# Side-chain recognition between a nanobody and a VRR-NUC domain-containing protein

The target is a bacterial VRR-NUC domain-containing protein.

Target sequence: MKKESKFQNDIIHSIKCRCPNCMILKNDPNYIQGIPDLTIFYKDRWATLEVKRSKEDYLKSVKTNKNQKFYVDKMNEMSFSRYIYPENEKEVLDDLEQSLKRGS

Starting nanobody, with both chains numbered sequentially as shown: EVQLVESGGGLVQAGGSLRLSCAASGFTVSKYLMGWYRQAPGKQRVVVASIFPEGFTMYPDSVKGRFTISRDNAKNTVYLQMNSLKPEDTAVYYCAKFDGFPSKDGEHWGQGTQVTVSS

Computed backbone of the complex, before any changes:
Amino acid sequence: MKKESKFQNDIIHSIKCRCPNCMILKNDPNYIQGIPDLTIFYKDRWATLEVKRSKEDYLKSVKTNKNQKFYVDKMNEMSFSRYIYPENEKEVLDDLEQSLKRGS
Amino acid sequence: EVQLVESGGGLVQAGGSLRLSCAASGFTVSKYLMGWYRQAPGKQRVVVASIFPEGFTMYPDSVKGRFTISRDNAKNTVYLQMNSLKPEDTAVYYCAKFDGFPSKDGEHWGQGTQVTVSS
Repeated sequence: MKKESKFQNDIIHSIKCRCPNCMILKNDPNYIQGIPDLTIFYKDRWATLEVKRSKEDYLKSVKTNKNQKFYVDKMNEMSFSRYIYPENEKEVLDDLEQSLKRGS
Repeated sequence: EVQLVESGGGLVQAGGSLRLSCAASGFTVSKYLMGWYRQAPGKQRVVVASIFPEGFTMYPDSVKGRFTISRDNAKNTVYLQMNSLKPEDTAVYYCAKFDGFPSKDGEHWGQGTQVTVSS
């Protein structure tokens, strides 16, 4: 759906504004099923985000997509990894920025 | 003490191949997100390959299909196989250990290895 694509692009733009010179890679969903949509590199730090169209899609995905939840949870143990959707966007981006800039 | 030592750079003609090596000590490469940056003169460093602890890899479109990151856990070494090299690939290539949150070790990069691709 074009709205998720628009939202994802807005998220990418917002991250680049908060963390100048970061690099953001869009992950290929066909490579390994369940990998988060975006990987962000900033200096020697990294994070991932799984983009959902809404809180409802997030809640459904947590119940029905075991691989996706597994990767988000495991990557959050190693660094920062979250689901992001319009309803939590500001909170998640604030936390992401803090995670990427800590120790700089 | 974390150390990363890159090797394998050199001069190569366009269309050629090189394999870079990154010998790591002080940590286990398979437990971290590892990767390769490159930096051309006057430009910012950019990630050209990464490999996750689970083994999956990611590349920017500019090198996808030409570069392959891999690792040998027994040797604690990360590799970058670069094929179909182009003059725009000319840069210093750095191996990197990417830190998670929270990090106390700071930035971990090697000294870099020069790759020069002539037309």

All structures and binding outcomes here are computed predictions, with no measurements behind them.

## Step 1: M58F and S103L

Introduced into the starting binder, M58F and S103L are a predicted setback for binding. Met58 in CDR2 rests against target Asn27 and Thr39, whereas Ser103 in CDR3 has no lasting contact. A rigid ring may fit poorly where flexible methionine lies, but the variant has no reliable pose and neither mutation is tested alone. The starting design remains the template, the best design so far and the basis of the next step.

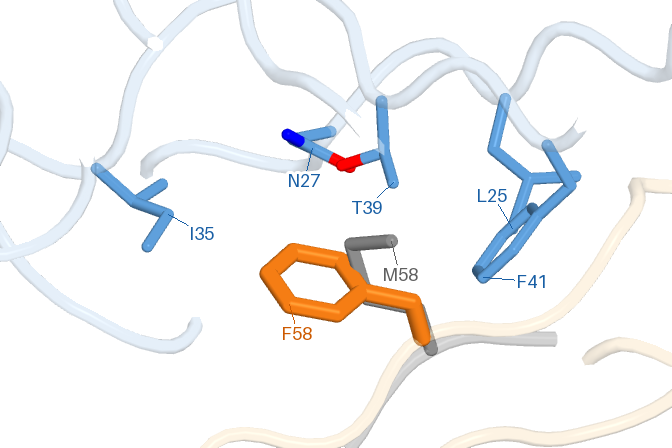
M58F near target Asn27 and Thr39, with the old side chain gray, the new one orange and target residues blue. In every panel, a dashed line is a polar contact in that particular model; some don't hold up in repeat predictions, and the text doesn't count them.

## Step 2: E107I

The E107I variant loses predicted affinity. Glu107 in CDR3 lies against target Asp44 and makes a backbone hydrogen bond to it. The new contacts are uncertain, but a branched hydrocarbon plausibly suits this polar loop less well. The template is unchanged.

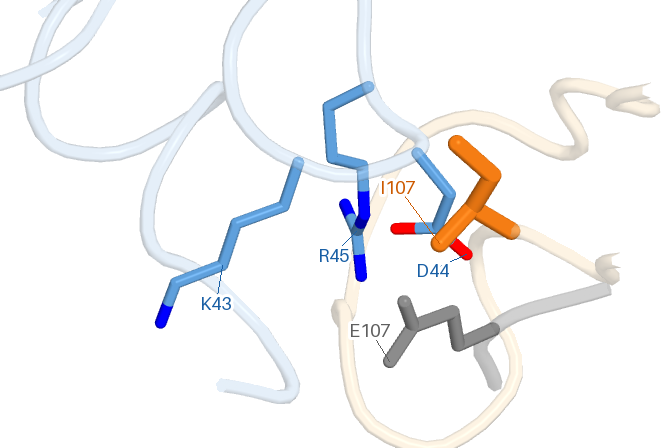
E107I laid onto the template's pose, beside target Lys43, Asp44 and Arg45.

## Step 3: L33I and D99Q

What is modeled here is L33I with D99Q, and the pair appears to impair binding. Leu33 in CDR1 meets target Phe41 and Trp46, while Asp99 in CDR3 pairs its backbone with that of target Asp44. Glutamine would remove the like-charge encounter with Asp44, but isoleucine may disturb the packing against the rings. Without a dependable pose the cause stays open, and both mutations are dropped.

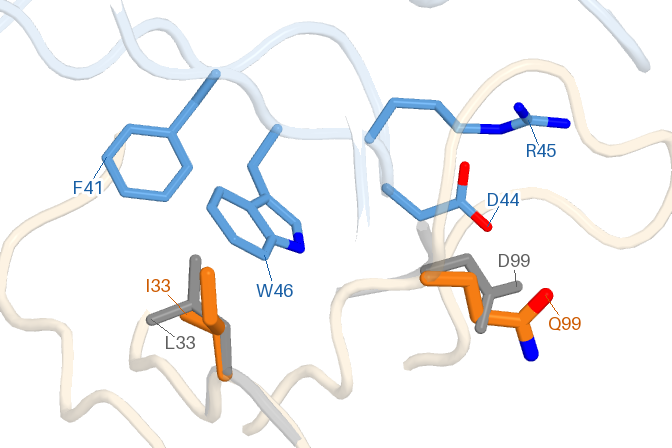
L33I and D99Q laid onto the template's pose, with target Phe41, Asp44 and Trp46.

## Step 4: F56Q

The computed binding call for F56Q is a loss. Phe56 in CDR2 sits among target Tyr31, Ile32, Ile35 and Met75. Although the variant cannot be placed with confidence, a polar amide is probably a poor substitute for a ring on this hydrophobic patch. The template keeps Phe56.

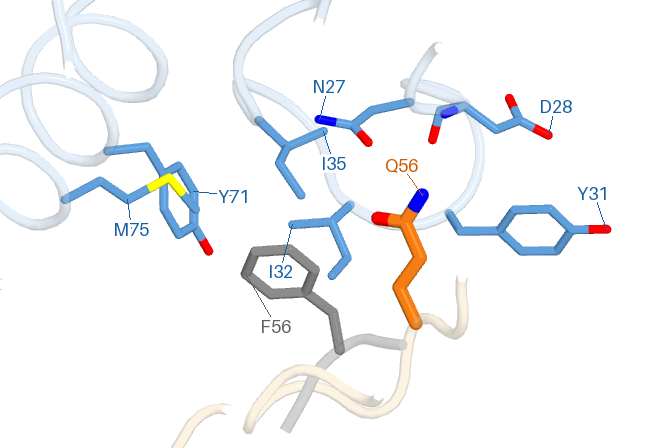
F56Q among target Tyr31, Ile32, Ile35 and Met75.

## Step 5: L33I and F98D

Owing to L33I and F98D, the modeled complex weakens greatly. Binder Leu33 and Phe98, the latter in CDR3, both cover target Phe41 and Trp46, and Phe98 also touches target Asp44. Aspartate would remove aromatic surface and bring negative charge near an acid. That is a plausible cause, but no trustworthy pose emerges and L33I may contribute. Neither is kept.

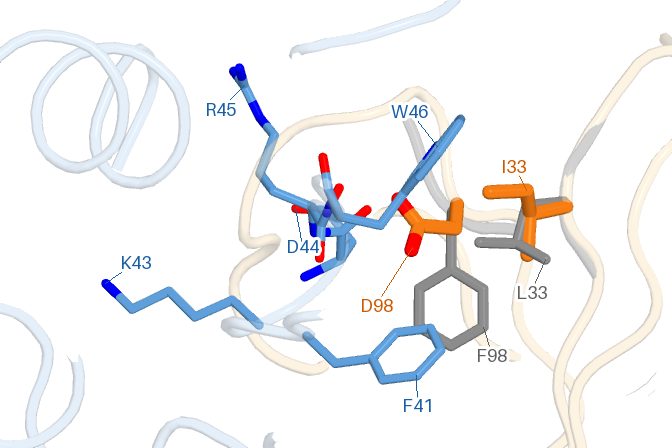
L33I and F98D laid onto the template's pose, near target Phe41, Asp44 and Trp46.

## Step 6: F52W and F101G

Introduced together, F52W and F101G are predicted to be neutral for binding. In CDR2, Trp52 retains the contact with target Trp46 and trades target Met75 for Thr39. In CDR3, Gly101 gives up packing against target Ser99 and makes a backbone hydrogen bond to target Arg45. Framework Gln44 also gains a hydrogen bond to target Asn21. Gains and losses may cancel, and the template stands.

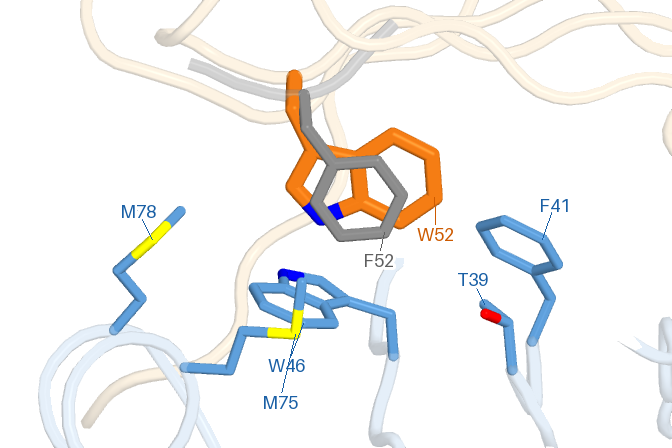
F52W with target Thr39, Trp46 and Met75.

## Step 7: G100S and P102R

The variant carrying G100S and P102R gains predicted affinity. Gly100 and Pro102 in CDR3 only graze the target. Ser100 makes a backbone hydrogen bond to target Arg45 and bonds to the backbone of target Met78, while Arg102 bonds to the target backbone at Asn76, Glu77 and Ser79.

A target helix ends here, and its exposed carbonyls probably welcome such donors. Binder Phe101 also picks up target Phe80, though Glu107 loses its bond to target Asp44. Both mutations enter the template.

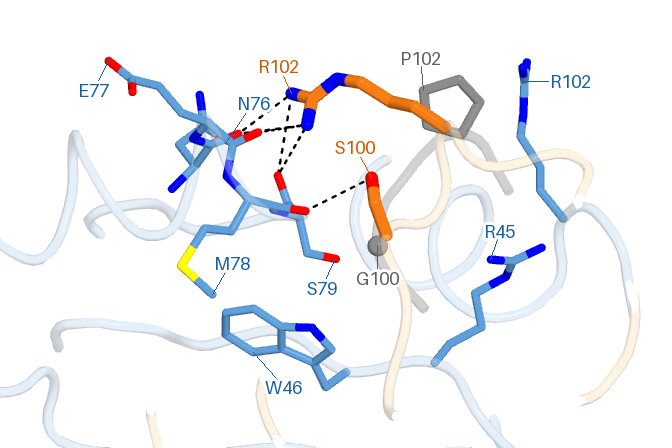
G100S and P102R beside target Arg45, Asn76, Glu77, Met78 and Ser79.

## Step 8: M58H

Modeled next is M58H, which appears to impair binding severely. Binder Met58 lies across target Leu25, Asn27 and Thr39, and the histidine variant finds no convincing pose. The site seems to prefer a flexible nonpolar chain to a ring, a reading consistent with step 1. Met58 stays.

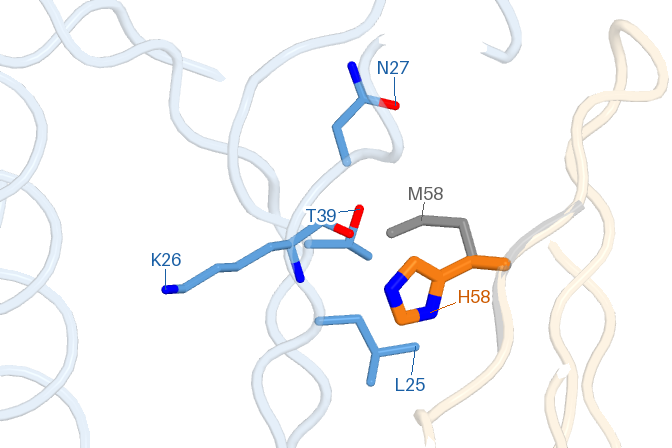
M58H laid onto the template's pose, near target Leu25, Asn27 and Thr39.

## Step 9: F101A

The predicted binding call for F101A is a gain. Binder Phe101 touches target Ser79, Phe80 and Ser99. Alanine keeps the Ser99 contact and makes backbone hydrogen bonds to target Arg45 and Ser79. Binder Asp99 adds a backbone pairing with target Trp46, and binder Arg102 adds a bond to target Asn76. The smaller side chain apparently lets the loop settle closer. F101A joins the template.

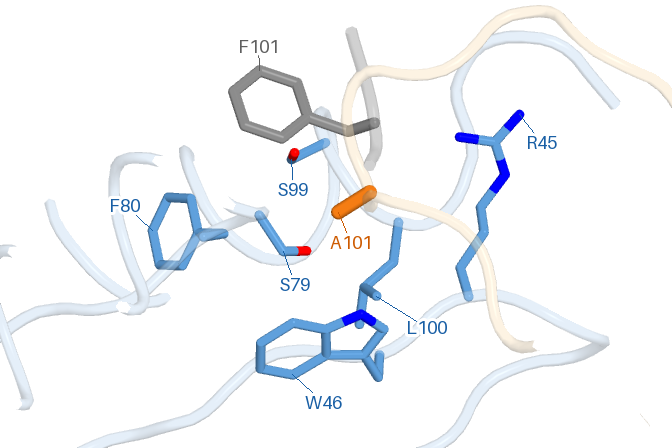
F101A with target Arg45, Ser79, Phe80 and Ser99.

## Step 10: S100F and A101F

With S100F and A101F, the complex is expected to weaken sharply. Binder Ser100 bonds to the backbone of target Met78, and Ala101 to target Arg45 and Ser79. The mutations remove a hydroxyl and reverse step 9. Two rings probably crowd the loop, though the resulting geometry is uncertain. Both are discarded.

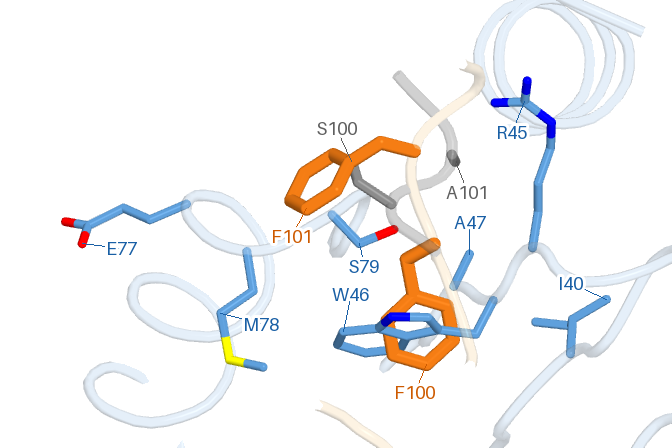
S100F and A101F laid onto the template's pose, near target Arg45, Met78 and Ser79.

## Step 11: A101L and E107D

Introduced into the template, A101L and E107D are a large predicted setback. Leu101 spreads over target Ser79, Phe80 and Ser99, but alanine's backbone bonds to target Arg45 and Ser79 give way to a pairing with Met78. Binder Asp99 also loses its bond with target Trp46. Asp107, like glutamate, stays beside the like charge of target Asp44. Leucine may displace the loop, though its effect is not isolated. Neither mutation is retained.

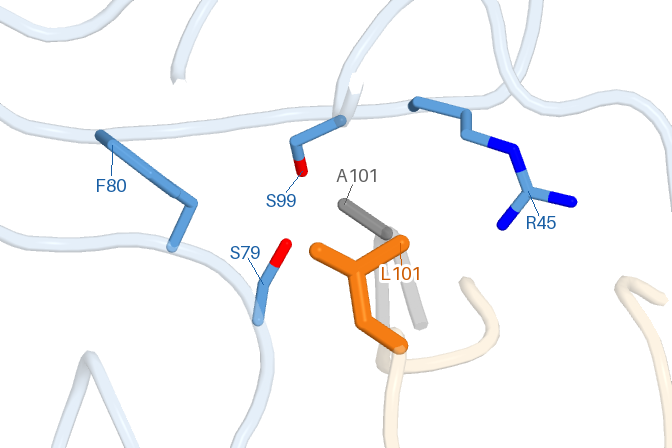
A101L near target Arg45, Ser79, Phe80 and Ser99, with the template laid onto the new pose.

## Step 12: D99E and S103Y

The variant with D99E and S103Y gains computed affinity. Glu99 preserves the backbone pairing with target Asp44 and Trp46, and its longer chain now packs against target Arg45 and forms a salt bridge with it. The like-charge encounter with Asp44 disappears. Tyr103 exchanges serine's backbone bond to Arg45 for contact with target Met78.

Binder Arg102 settles against target Ser79 and Phe80 while losing a bond to Asn76, and binder Ala101 loses its bond to Arg45. Better charge pairing and packing seem to outweigh these losses. Both mutations are carried forward.

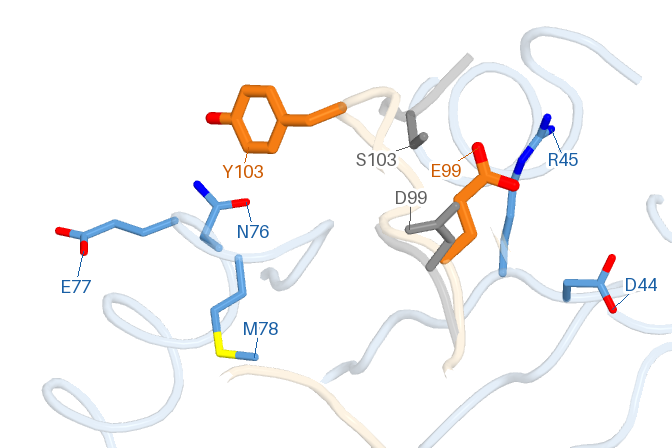
D99E and S103Y with target Asp44, Arg45 and Met78.

## Step 13: S100G and R102P

The pair modeled here, S100G and R102P, appears to impair binding greatly. Reversing step 7 removes the hydrogen bonds to the target backbone at Asn76, Met78 and Ser79. Gly100 only brushes the surface, and Pro102 holds no stable contact. Binder Glu99 also loses its salt bridge to target Arg45, which suggests that the loop's contacts support one another. The template is unchanged.

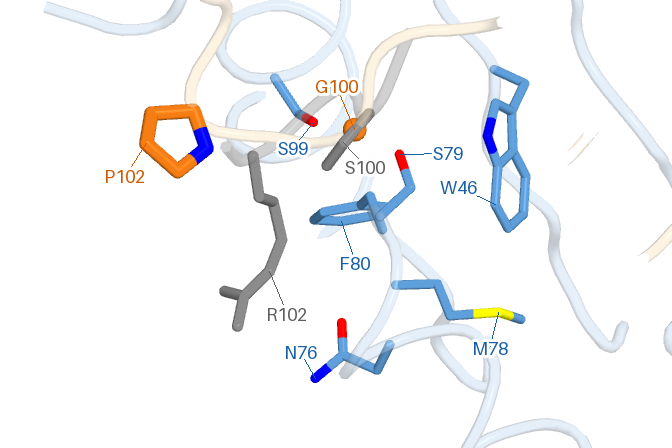
S100G and R102P near target Asn76, Met78, Ser79 and Phe80.

## Step 14: R102G

The modeled binding call for R102G is a loss. Binder Arg102 bonds to the backbone of target Asn76 and Ser79 and lies against Phe80, whereas glycine pairs with the backbone of target Ser99. Binder Lys104 gains contact with target Gly103, but the salt bridge to target Arg45 again disappears. This single mutation isolates a contribution from arginine, which probably anchors the loop and is retained.

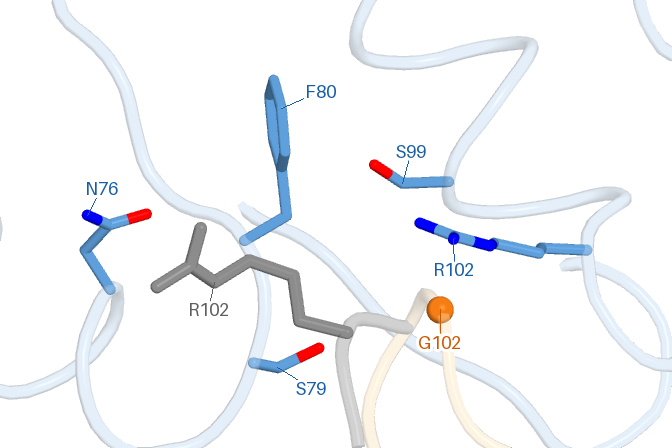
R102G with target Asn76, Ser79, Phe80 and Ser99.

## Step 15: K104R and E107S

With K104R and E107S, the predicted complex stays about as strong as before. In CDR3, Lys104 has no steady partner, while Arg104 bonds to the backbone of target Gly103 but approaches the positive target Arg45. Ser107 replaces a like-charge encounter with a hydrogen bond to target Asp44. Binder Arg102 regains a bond to target Asn76 and leaves Phe80. The exchanges seem to balance, and neither mutation is adopted.

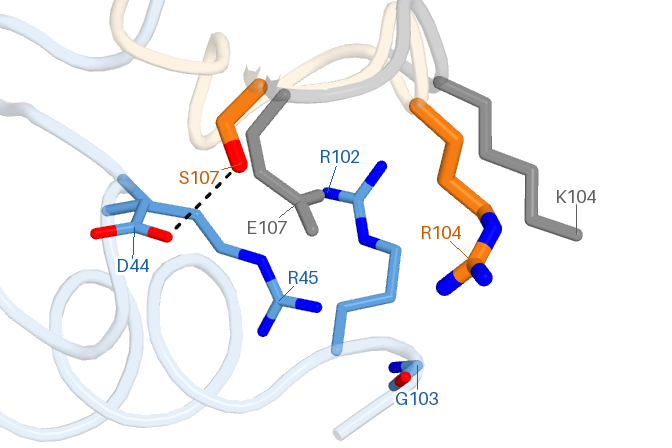
K104R and E107S near target Asp44, Arg45 and Gly103.

## Step 16: Y59F and S100R

Introduced into this binder, Y59F and S100R are a major predicted setback. Position 59 in CDR2 hardly reaches target Leu25 with either ring. Arg100 lies against target Met78 and Ser79 without serine's hydrogen bond, and binder Glu99 loses its salt bridge to target Arg45. Bulk at position 100 is the likelier cause, although it is not tested alone. The template stands.

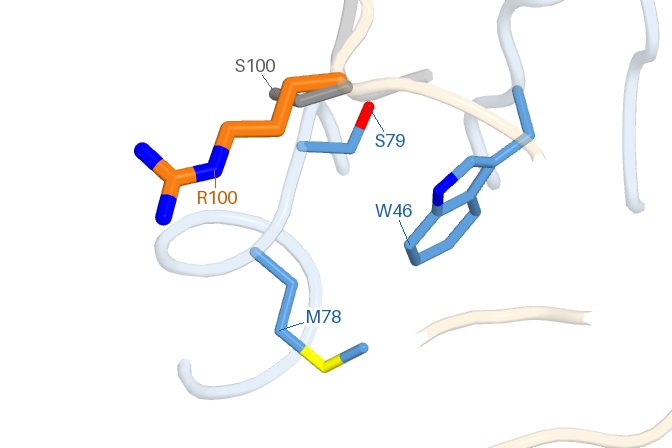
S100R beside target Trp46, Met78 and Ser79.

## Step 17: Y59F and A101L

The variant bearing Y59F and A101L suffers a large loss of predicted affinity. Position 59 again stays peripheral. Leu101 keeps alanine's contacts and adds packing against target Arg45, Trp46, Ser79 and Phe80, but binder Arg102 leaves Phe80 and Tyr103 leaves target Met78. As in step 11, leucine seems to gain contact at its neighbors' expense. Both mutations are dropped.

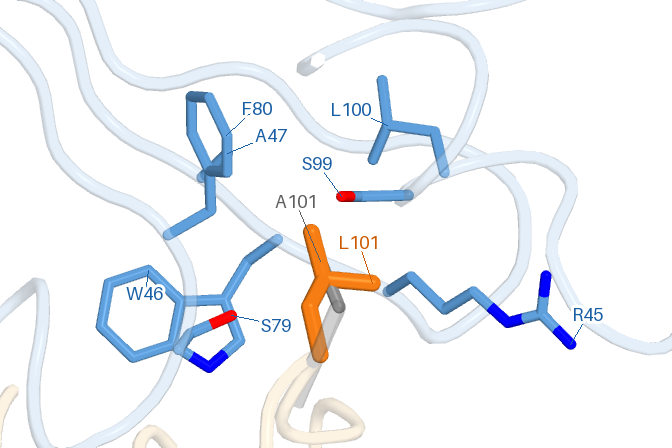
A101L among target Arg45, Trp46, Ser79 and Phe80.

## Step 18: E54W and S100L

What is modeled in this case is E54W with S100L, and it appears to impair binding severely. Glu54 in CDR2 forms a salt bridge with target Lys74, and binder Ser100 bonds to the backbone of target Met78. Neither new side chain could reproduce its predecessor's interaction, but the pose is unreliable and their shares in the loss are unknown. Neither is kept.

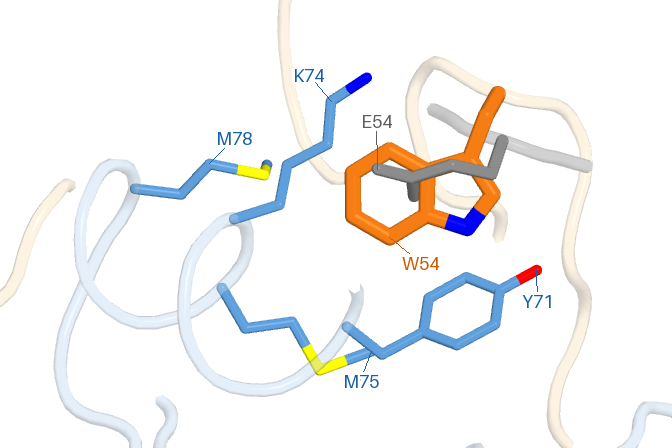
E54W near target Tyr71, Lys74, Met75 and Met78.

## The resulting design

The best design is the template from step 12, carrying D99E, G100S, F101A, P102R and S103Y. Its predicted binding is far better than that of the starting design, and its interface is modeled with moderate confidence.

Final sequence: EVQLVESGGGLVQAGGSLRLSCAASGFTVSKYLMGWYRQAPGKQRVVVASIFPEGFTMYPDSVKGRFTISRDNAKNTVYLQMNSLKPEDTAVYYCAKFESARYKDGEHWGQGTQVTVSS

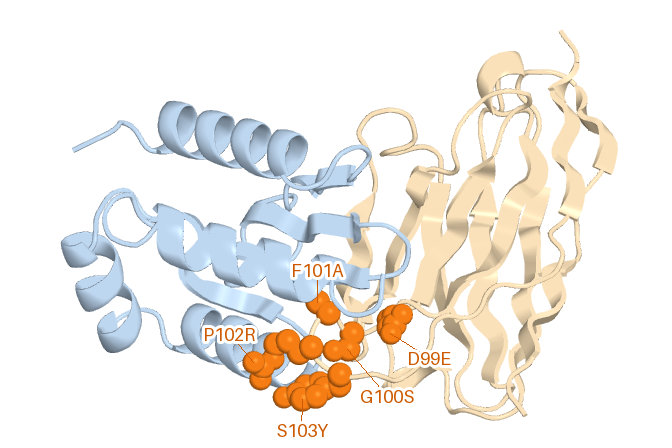
The final complex, with the target pale blue, the binder pale orange and side chains that differ from the start as orange spheres.

## What this target wants from a binder

The predictions favor a hydrophobic core. Binder Leu33, Phe52 and Phe98 cover the patch around target Phe41 and Trp46, Phe56 sits by target Ile32, Ile35 and Met75, and flexible Met58 lies over target Leu25 and Thr39.

Beside this core they favor a close-fitting CDR3. Glutamate at binder position 99 reaches target Arg45, a small hydrogen-bond donor at 100 and arginine at 102 engage the target backbone from Asn76 to Ser79, and alanine at 101 appears to leave them room. Binder Tyr103 against target Met78 and Glu54 against target Lys74 complete the arrangement. Of these positions, only 101 and 102 are tested singly.

The predictions disfavor glutamine at binder position 56, histidine at 58, glycine at 102 and isoleucine at 107, along with variants that include an acid at 98 or bulk at 100 or 101. Extra contact is unlikely to help when it costs the loop's existing hydrogen bonds and packing.